User: An arginine on the target, the FMN dependent NADH:quinone oxidoreductase from Paenibacillus, meets side chains from neighbouring helices of a 92-residue minibinder.

The target sequence is MTTVLYITAHPFTSDTYSLSVGEQFIETYKETHPNDEVIHLDLYRMDIPQFDADLLRRWGQPPAGPSFEELSEESKAKAIRMNEIVEQFMTADKVVIVNPVWNYAFPPVLKTYFDAITVPGRTFTRANNGRRGLGGLTGTQQGKKVIHIQASGTVLSHGEFQDVEFSHSYIKATLKFLGIDDVQVIYVEGTSEKPDQAEAIKEQALQQAIQMAGTF

The starting binder is MSKEEVIKELDKIFKKIKSEEEKKEYAKKVLEAMKEAIENSPDKDSSKNRSRLKLLEMYKKYLEEGIVDPGAVHWALMLLLADMDAKVKVPN

Predicted complex (target, then binder):
Amino acid sequence: MTTVLYITAHPFTSDTYSLSVGEQFIETYKETHPNDEVIHLDLYRMDIPQFDADLLRRWGQPPAGPSFEELSEESKAKAIRMNEIVEQFMTADKVVIVNPVWNYAFPPVLKTYFDAITVPGRTFTRANNGRRGLGGLTGTQQGKKVIHIQASGTVLSHGEFQDVEFSHSYIKATLKFLGIDDVQVIYVEGTSEKPDQAEAIKEQALQQAIQMAGTF
Amino acid sequence: MSKEEVIKELDKIFKKIKSEEEKKEYAKKVLEAMKEAIENSPDKDSSKNRSRLKLLEMYKKYLEEGIVDPGAVHWALMLLLADMDAKVKVPN
Repeated sequence: MTTVLYITAHPFTSDTYSLSVGEQFIETYKETHPNDEVIHLDLYRMDIPQFDADLLRRWGQPPAGPSFEELSEESKAKAIRMNEIVEQFMTADKVVIVNPVWNYAFPPVLKTYFDAITVPGRTFTRANNGRRGLGGLTGTQQGKKVIHIQASGTVLSHGEFQDVEFSHSYIKATLKFLGIDDVQVIYVEGTSEKPDQAEAIKEQALQQAIQMAGTF
Repeated sequence: MSKEEVIKELDKIFKKIKSEEEKKEYAKKVLEAMKEAIENSPDKDSSKNRSRLKLLEMYKKYLEEGIVDPGAVHWALMLLLADMDAKVKVPN
């Protein structure tokens, strides 16, 4: 059974450019894949712990750090919760990521999610088995498919502002670090730059979402 | 043994192993014991336990292929065990 994570990083729940296109994608996906499990991760409504000093000393550190039983009760609870988050990611087959562009990047809760799933020895490793990535590290998440859906008032995918696009470019680079090369994107862009074209821009992205959901 | 006693004993055993190959083999024994415990539980078909079984099989493959650190896998298994209800036997 295929498991799809539908990840939304927006404080609103509907009626935004990114969420509307994401909703169309998932609706079409469910129609064409009725036996697949789709799990919605609404990041603004999730508990996503941040590392504390105790967890950082242990998280992915081979044998010098404290054992599980040496952690405080608070650190144990955080470690268990963070482990649930990365395990859910590791067992998923496909991922849909939906965010607005904020300040050339994305809402900070999405970064917190990426920190939680980027785990030494689990989603990437130093294992020297002929597989080498950035800085002698290799991702372990081969075979996952990702589609990224982002909205921006300015055109960022090409043209004069392409060099300051740090949302999709960051996400793609981080996924590649984890071993995920099959990354597709839908841009819903230029809606503030050309407001008289905003509805046409949205409609084109909705049609793209329908087409890409059929082959995802 | 209680879940806490099992985790403590597994940590004790793992910390004494010096060879990376022996660490790999012991981590595989532990994940098989955990897989057995889940498969014998009344809620083995729950969404959470289906995901755990998928994860344990992925770790077995990764350990066999040598693409993960056995110590990192051991840590992950202790976190998983702490969250499980099923009783796990400490392998020799």

How does the binder sit around that arginine?

Expert: The structures and binding effects described here are all computed, not measured. The arginine is target R122, which hydrogen bonds to binder Y59 and lies against binder A76. On binder helix 3, L55, M58 and Y59 gather around target M90. On helix 4, W75, L79 and A82 meet target F68.

User: Can A76→Q be regarded as beneficial for engagement of the target?

Expert: No, it is predicted to be strongly detrimental. Binder A76, on helix 4, rests its methyl group against target R122. With glutamine there is no reliable placement of the binder, so the new contacts are unknown. A longer side chain may be hard to accommodate so close to the target. The starting binder remains the parent sequence, on which the next step builds.

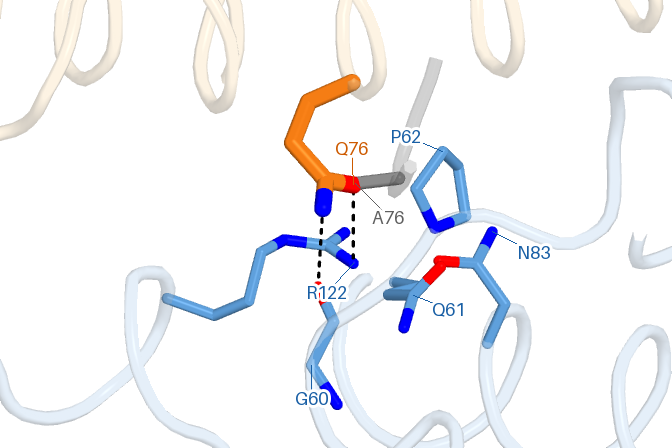
Binder A76→Q, with the old side chain in gray, the new one in orange, and target residues including N83 and R122 in blue. The close-ups each come from a single predicted structure, whose polar contacts are dashed; the text counts only contacts that most of the models share.

User: What's the effect of I7→A on binding?

Expert: Neutral, by prediction. Binder I7, on helix 1, leans on target F68, whereas alanine only grazes target E69. Binder D83 also loses contact with target I80. The isoleucine seems dispensable, perhaps because helix 4 also covers F68. The parent sequence keeps I7.

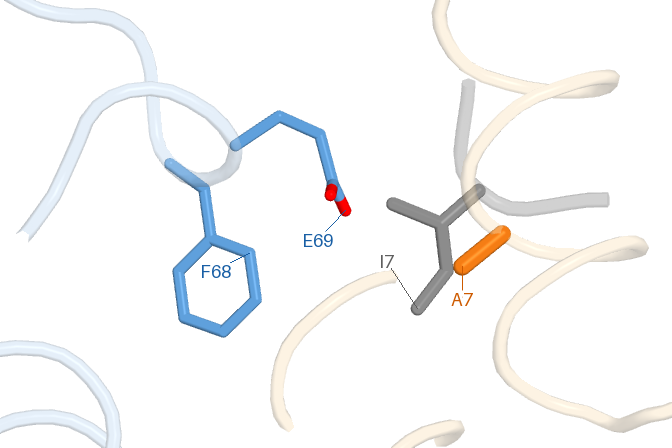
Binder I7→A beside target F68 and E69.

User: What is the expected binding outcome of W75→Y together with A76→Q?

Expert: Probably diminished binding, so neither is kept. On helix 4, binder W75 lies against target R58 and F68, while tyrosine meets target P62 instead. Binder I7 also leaves F68. Binder Q76 retains alanine's contact with target R122 and adds a hydrogen bond to it. Glutamine can therefore fit in this combination, though possibly at the expense of packing around F68.

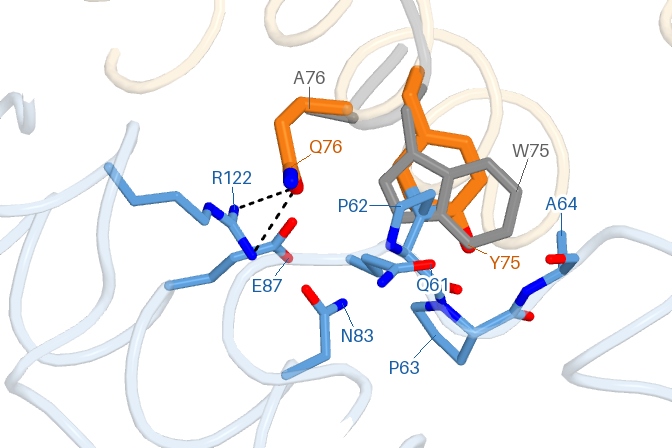
Binder W75→Y and A76→Q near target P62 and R122, with the old binder laid onto the new pose.

User: Rate Y62→M with G71→N as positive, negative, or null for affinity.

Expert: Positive, most likely, according to the prediction. On helix 3, binder Y62 lies against target T140 and hydrogen bonds to its backbone, while methionine only brushes target L137 and T140. On helix 4, binder G71 has no steady partner, but asparagine reaches target P63. Binder M58 also gains contact with target G139, and binder I67 loses its backbone hydrogen bond to target T125. The added packing may outweigh the lost bonds, though neither substitution can be credited alone. Both enter the parent sequence.

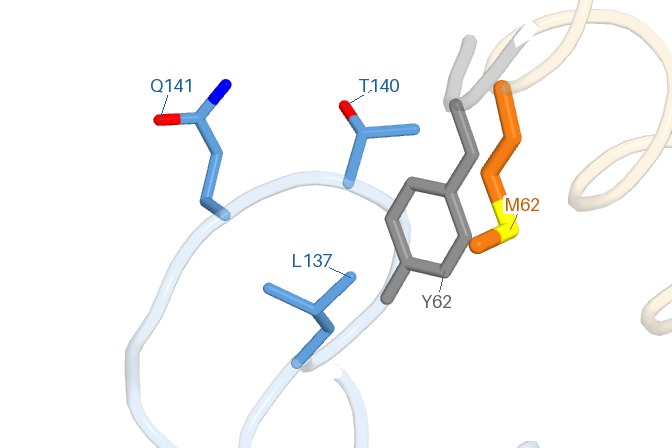
Binder Y62→M near target L137, T140 and Q141.

User: Can M58→Q be regarded as beneficial?

Expert: No, it is predicted to be detrimental. Binder M58, on helix 3, fits against target M90 and G139. Glutamine exchanges that packing for a hydrogen bond to the M90 backbone. An amide must shed water to enter an interface, and the bond probably repays too little to replace a nonpolar side chain. M58 stays.

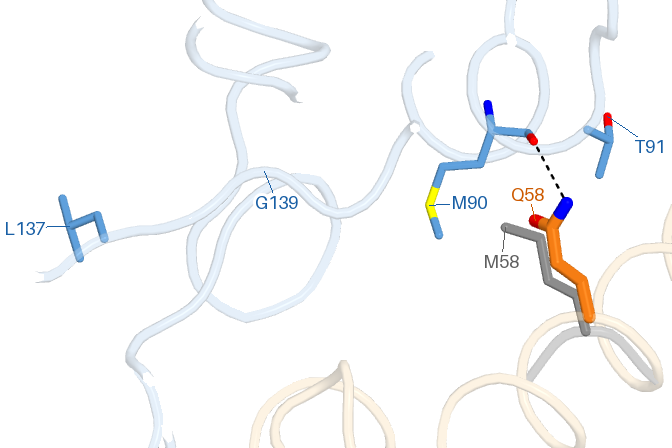
Binder M58→Q among target M90, T91, L137 and G139.

User: What does E65→F do to binding?

Expert: Negative, as modelled. In the current parent sequence, binder E65 on helix 3 touches target T140 and hydrogen bonds to it. Phenylalanine cannot make that bond and hardly reaches T140. The salt bridge from binder K48 to target E84 disappears too. The ring apparently finds no packing to offset those polar losses, and E65 is retained.

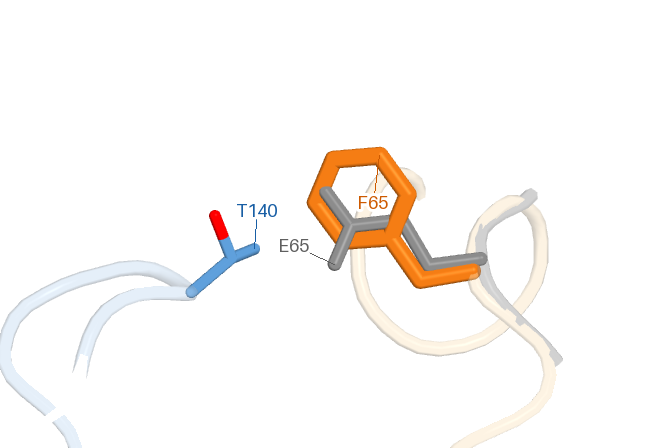
Binder E65→F next to target T140.

User: What binding outcome is expected from A76→G?

Expert: Probably improved binding. Binder A76 contacts target R122, whereas glycine makes a backbone hydrogen bond to target N83. Glycine usually costs a helix some stability, but removing the methyl group may let helix 4 approach closely enough to use its backbone. That would also fit the poorer results with glutamine. G76 joins M62 and N71 in the parent sequence.

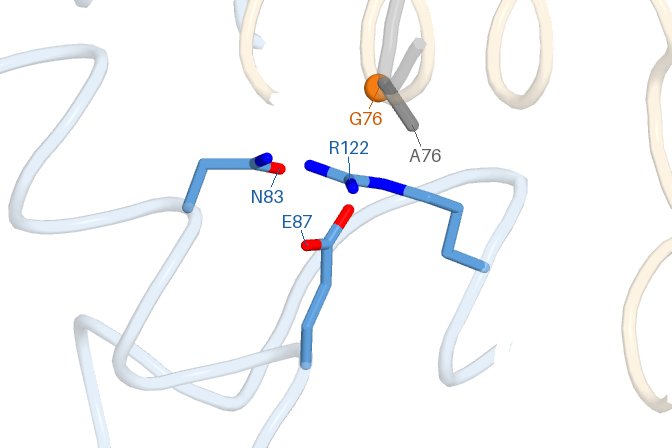
Binder A76→G with target N83, E87 and R122.

User: Rate R50→I with W75→Y as positive, negative, or null for affinity.

Expert: Most likely negative, on the computed result. Binder R50, on helix 3, only skims target M1 and E37, and isoleucine finds no lasting contact. Binder S47 loses its hydrogen bond to E37. Meanwhile, the packing of binder W75 against target R58, F68 and L71 gives way to faint tyrosine contacts with target L55, R58 and A79. The smaller ring may fill this patch poorly, but either substitution could contribute. Neither is carried forward.

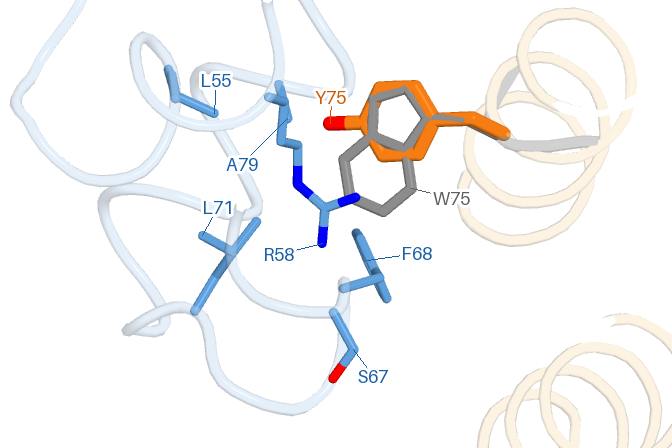
Binder W75→Y among target L55, R58, F68, L71 and A79.

User: Can D69→L with G76→Q be regarded as helpful for engaging the target?

Expert: No, the pair is predicted to be severely detrimental. Binder D69, in the loop before helix 4, touches target Q61, and the backbone of binder G76 bonds to target N83. The variant has no dependable docked arrangement from which to read contacts. The result agrees with the earlier glutamine steps, although the part played by leucine is unknown. The parent sequence stands.

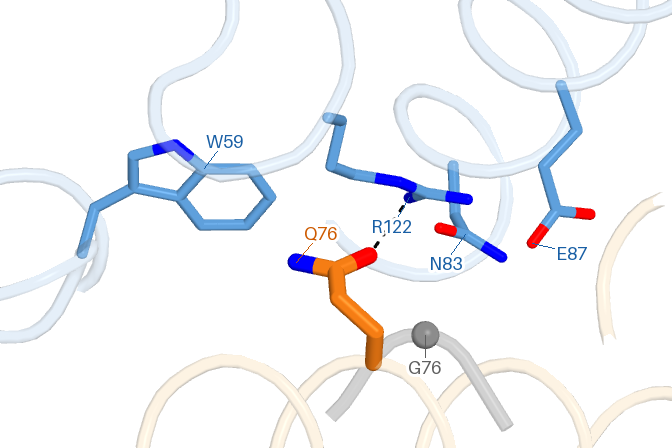
Binder G76→Q near target W59, N83, E87 and R122.

User: What's the effect of W75→Y with D83→Y?

Expert: Negative, in the prediction. Binder Y75 meets target P63 in place of tryptophan's R58, F68 and L71. Further along helix 4, binder D83 touches target I80 and sits near the like charge of target E84, while tyrosine removes that repulsion and contacts both. Binder D69 gains a backbone hydrogen bond with target G121, but binder M58 loses target T138 and G139, and binder M62 loses target L134. Any benefit from charge relief seems outweighed by lost packing, and both substitutions are dropped.

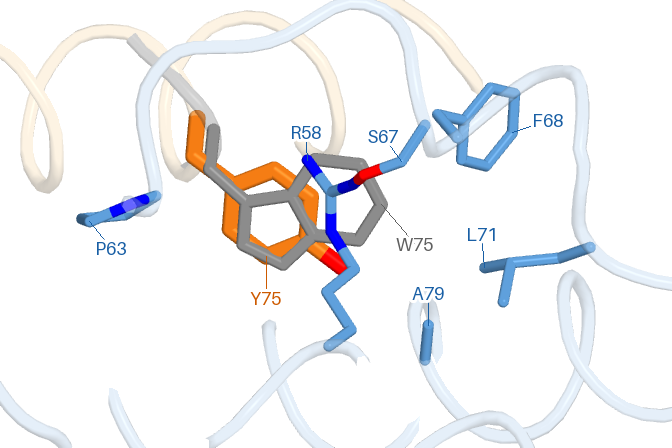
Binder W75→Y with target R58, P63, F68 and L71.

User: What is the expected outcome of M58→H plus I67→R?

Expert: Probably unchanged binding. Binder M58 spans target M90, T91, T138 and G139, whereas histidine keeps only M90 and bonds to its backbone. Binder I67, in the loop, lightly touches target T125, R132, L134 and L137, while arginine hydrogen bonds to the backbone of target T140.

Elsewhere, binder K54 gains a hydrogen bond to target T3, binder Y59 gains packing with target E87, binder M62 trades target L134 for T140, and binder S47 loses its bond to target E37. Gains and losses appear to cancel, which does not show that either substitution is neutral alone. The parent sequence is unchanged.

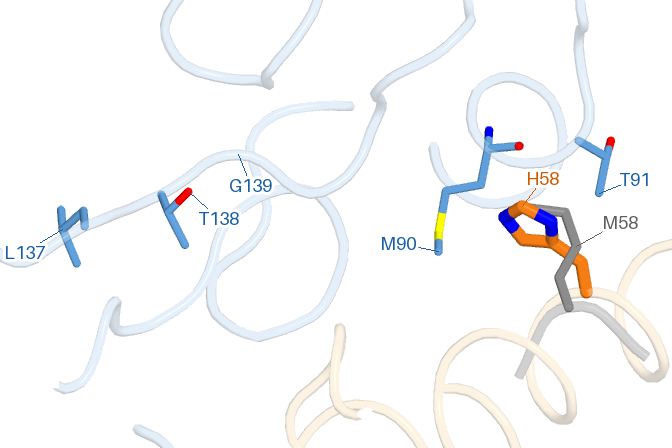
Binder M58→H beside target M90, T91, T138 and G139.

User: Would you rate A82→L positive, negative, or null for affinity?

Expert: Negative, most likely, as computed. Binder A82, on helix 4, contacts both target F68 and I80. Leucine keeps only I80, and binder W75 loses target L71. The extra bulk may nudge the helix out of position, so a larger hydrophobic residue ends up packing less well. A82 stays.

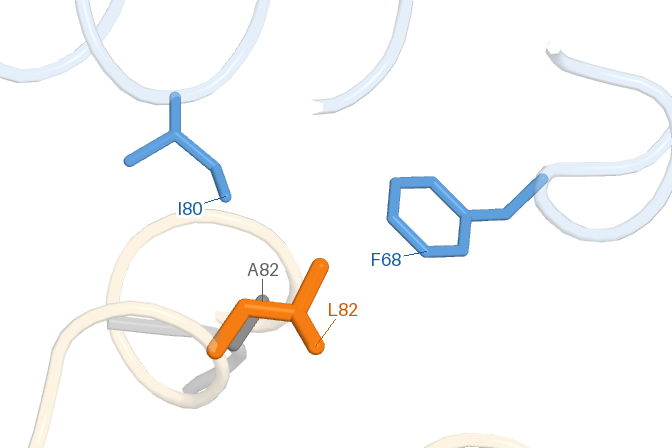
Binder A82→L alongside target F68 and I80.

User: Can Y59→M be considered beneficial for binding?

Expert: No, it is predicted to be highly detrimental. Binder Y59, on helix 3, lies against target M90 and R122 and hydrogen bonds to target E87 and R122. Methionine has neither the ring nor the hydroxyl and makes only glancing contact with M90 and R122. Binder M58, M62 and N71 also lose target T138, L134 and P63, respectively, suggesting that the tyrosine helps position both helices. Y59 is kept.

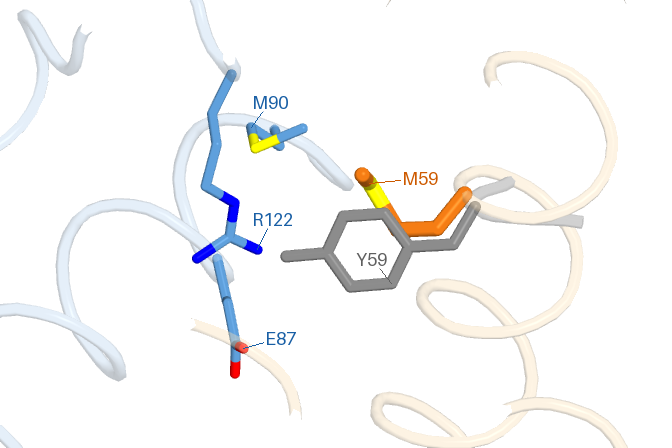
Binder Y59→M with target E87, M90 and R122.

User: How does L55→Y with G76→K affect binding?

Expert: Negatively, and the predicted loss is large. Binder L55, on helix 3, nestles against target E87, M90 and T91, while binder G76 bonds to target N83. No trustworthy pose emerges for the variant. Both substitutions add bulk at close contacts, so crowding is plausible, but their effects cannot be separated. Neither is adopted.

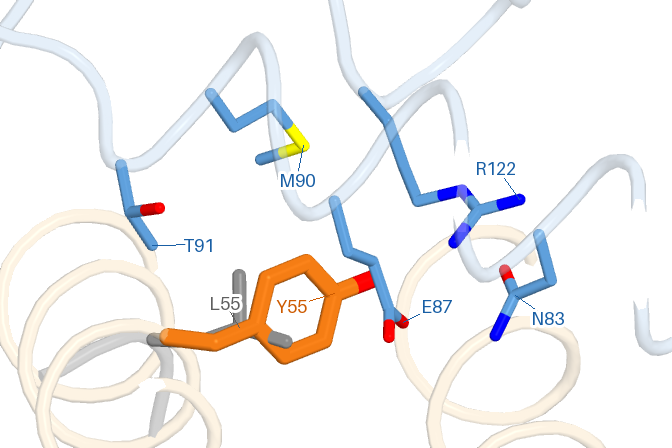
Binder L55→Y near target E87, M90 and T91, with the variant laid onto the earlier design's pose.

User: What is the expected binding outcome of E65→Q?

Expert: Probably unchanged binding. In this parent sequence, binder E65 only grazes target Q141, and glutamine has no consistent partner. Binder M58 loses target T138 and binder N71 loses target P63, with little apparent cost. Given the earlier phenylalanine result, a polar side chain may matter more here than a charge, although that step has a different parent sequence. E65 remains.

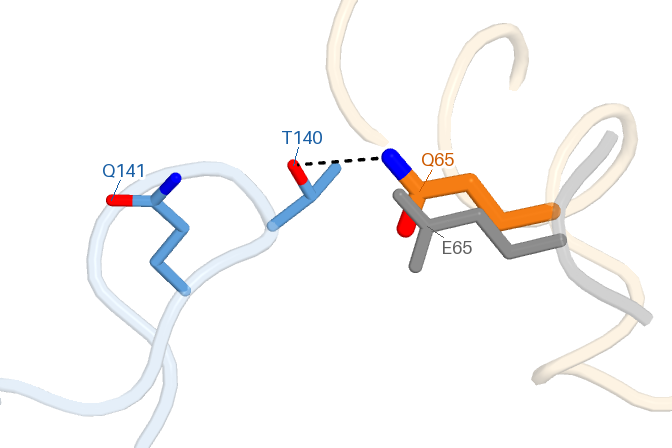
Binder E65→Q near target T140 and Q141.

User: Which design is best overall?

Expert: The one carrying Y62→M, G71→N and A76→G. It is predicted to bind far better than the start, with a confidently modelled interface.

Its sequence is MSKEEVIKELDKIFKKIKSEEEKKEYAKKVLEAMKEAIENSPDKDSSKNRSRLKLLEMYKKMLEEGIVDPNAVHWGLMLLLADMDAKVKVPN

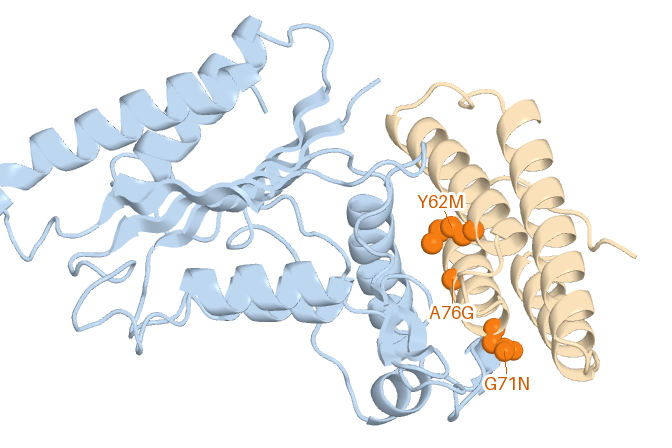
The whole final complex, with the target in pale blue, the binder in pale orange, and side chains that differ from the start as orange spheres.

User: What does this target want from a binder?

Expert: The predictions favor close packing by helices 3 and 4. On helix 3, they favor tyrosine at binder position 59, combining ring packing with hydrogen bonds to target E87 and R122. Nonpolar binder L55 and M58 surround target M90, binder K54 forms a salt bridge with target D93, and binder M62 settles against target L134 and L137.

On helix 4, they favor glycine at 76 beside target N83 and a small alanine at 82, with binder W75 and L79 covering target F68. Binder N71 reaches target P63, though its benefit is seen only together with M62. Likewise, every design with tyrosine at 75 fares worse, but each also carries another substitution.

Binder position 7 tolerates alanine, and position 65 tolerates glutamine. The changes to avoid, on these predictions, are long side chains at 76, leucine at 82, glutamine at 58, phenylalanine at 65, and loss of the tyrosine at 59.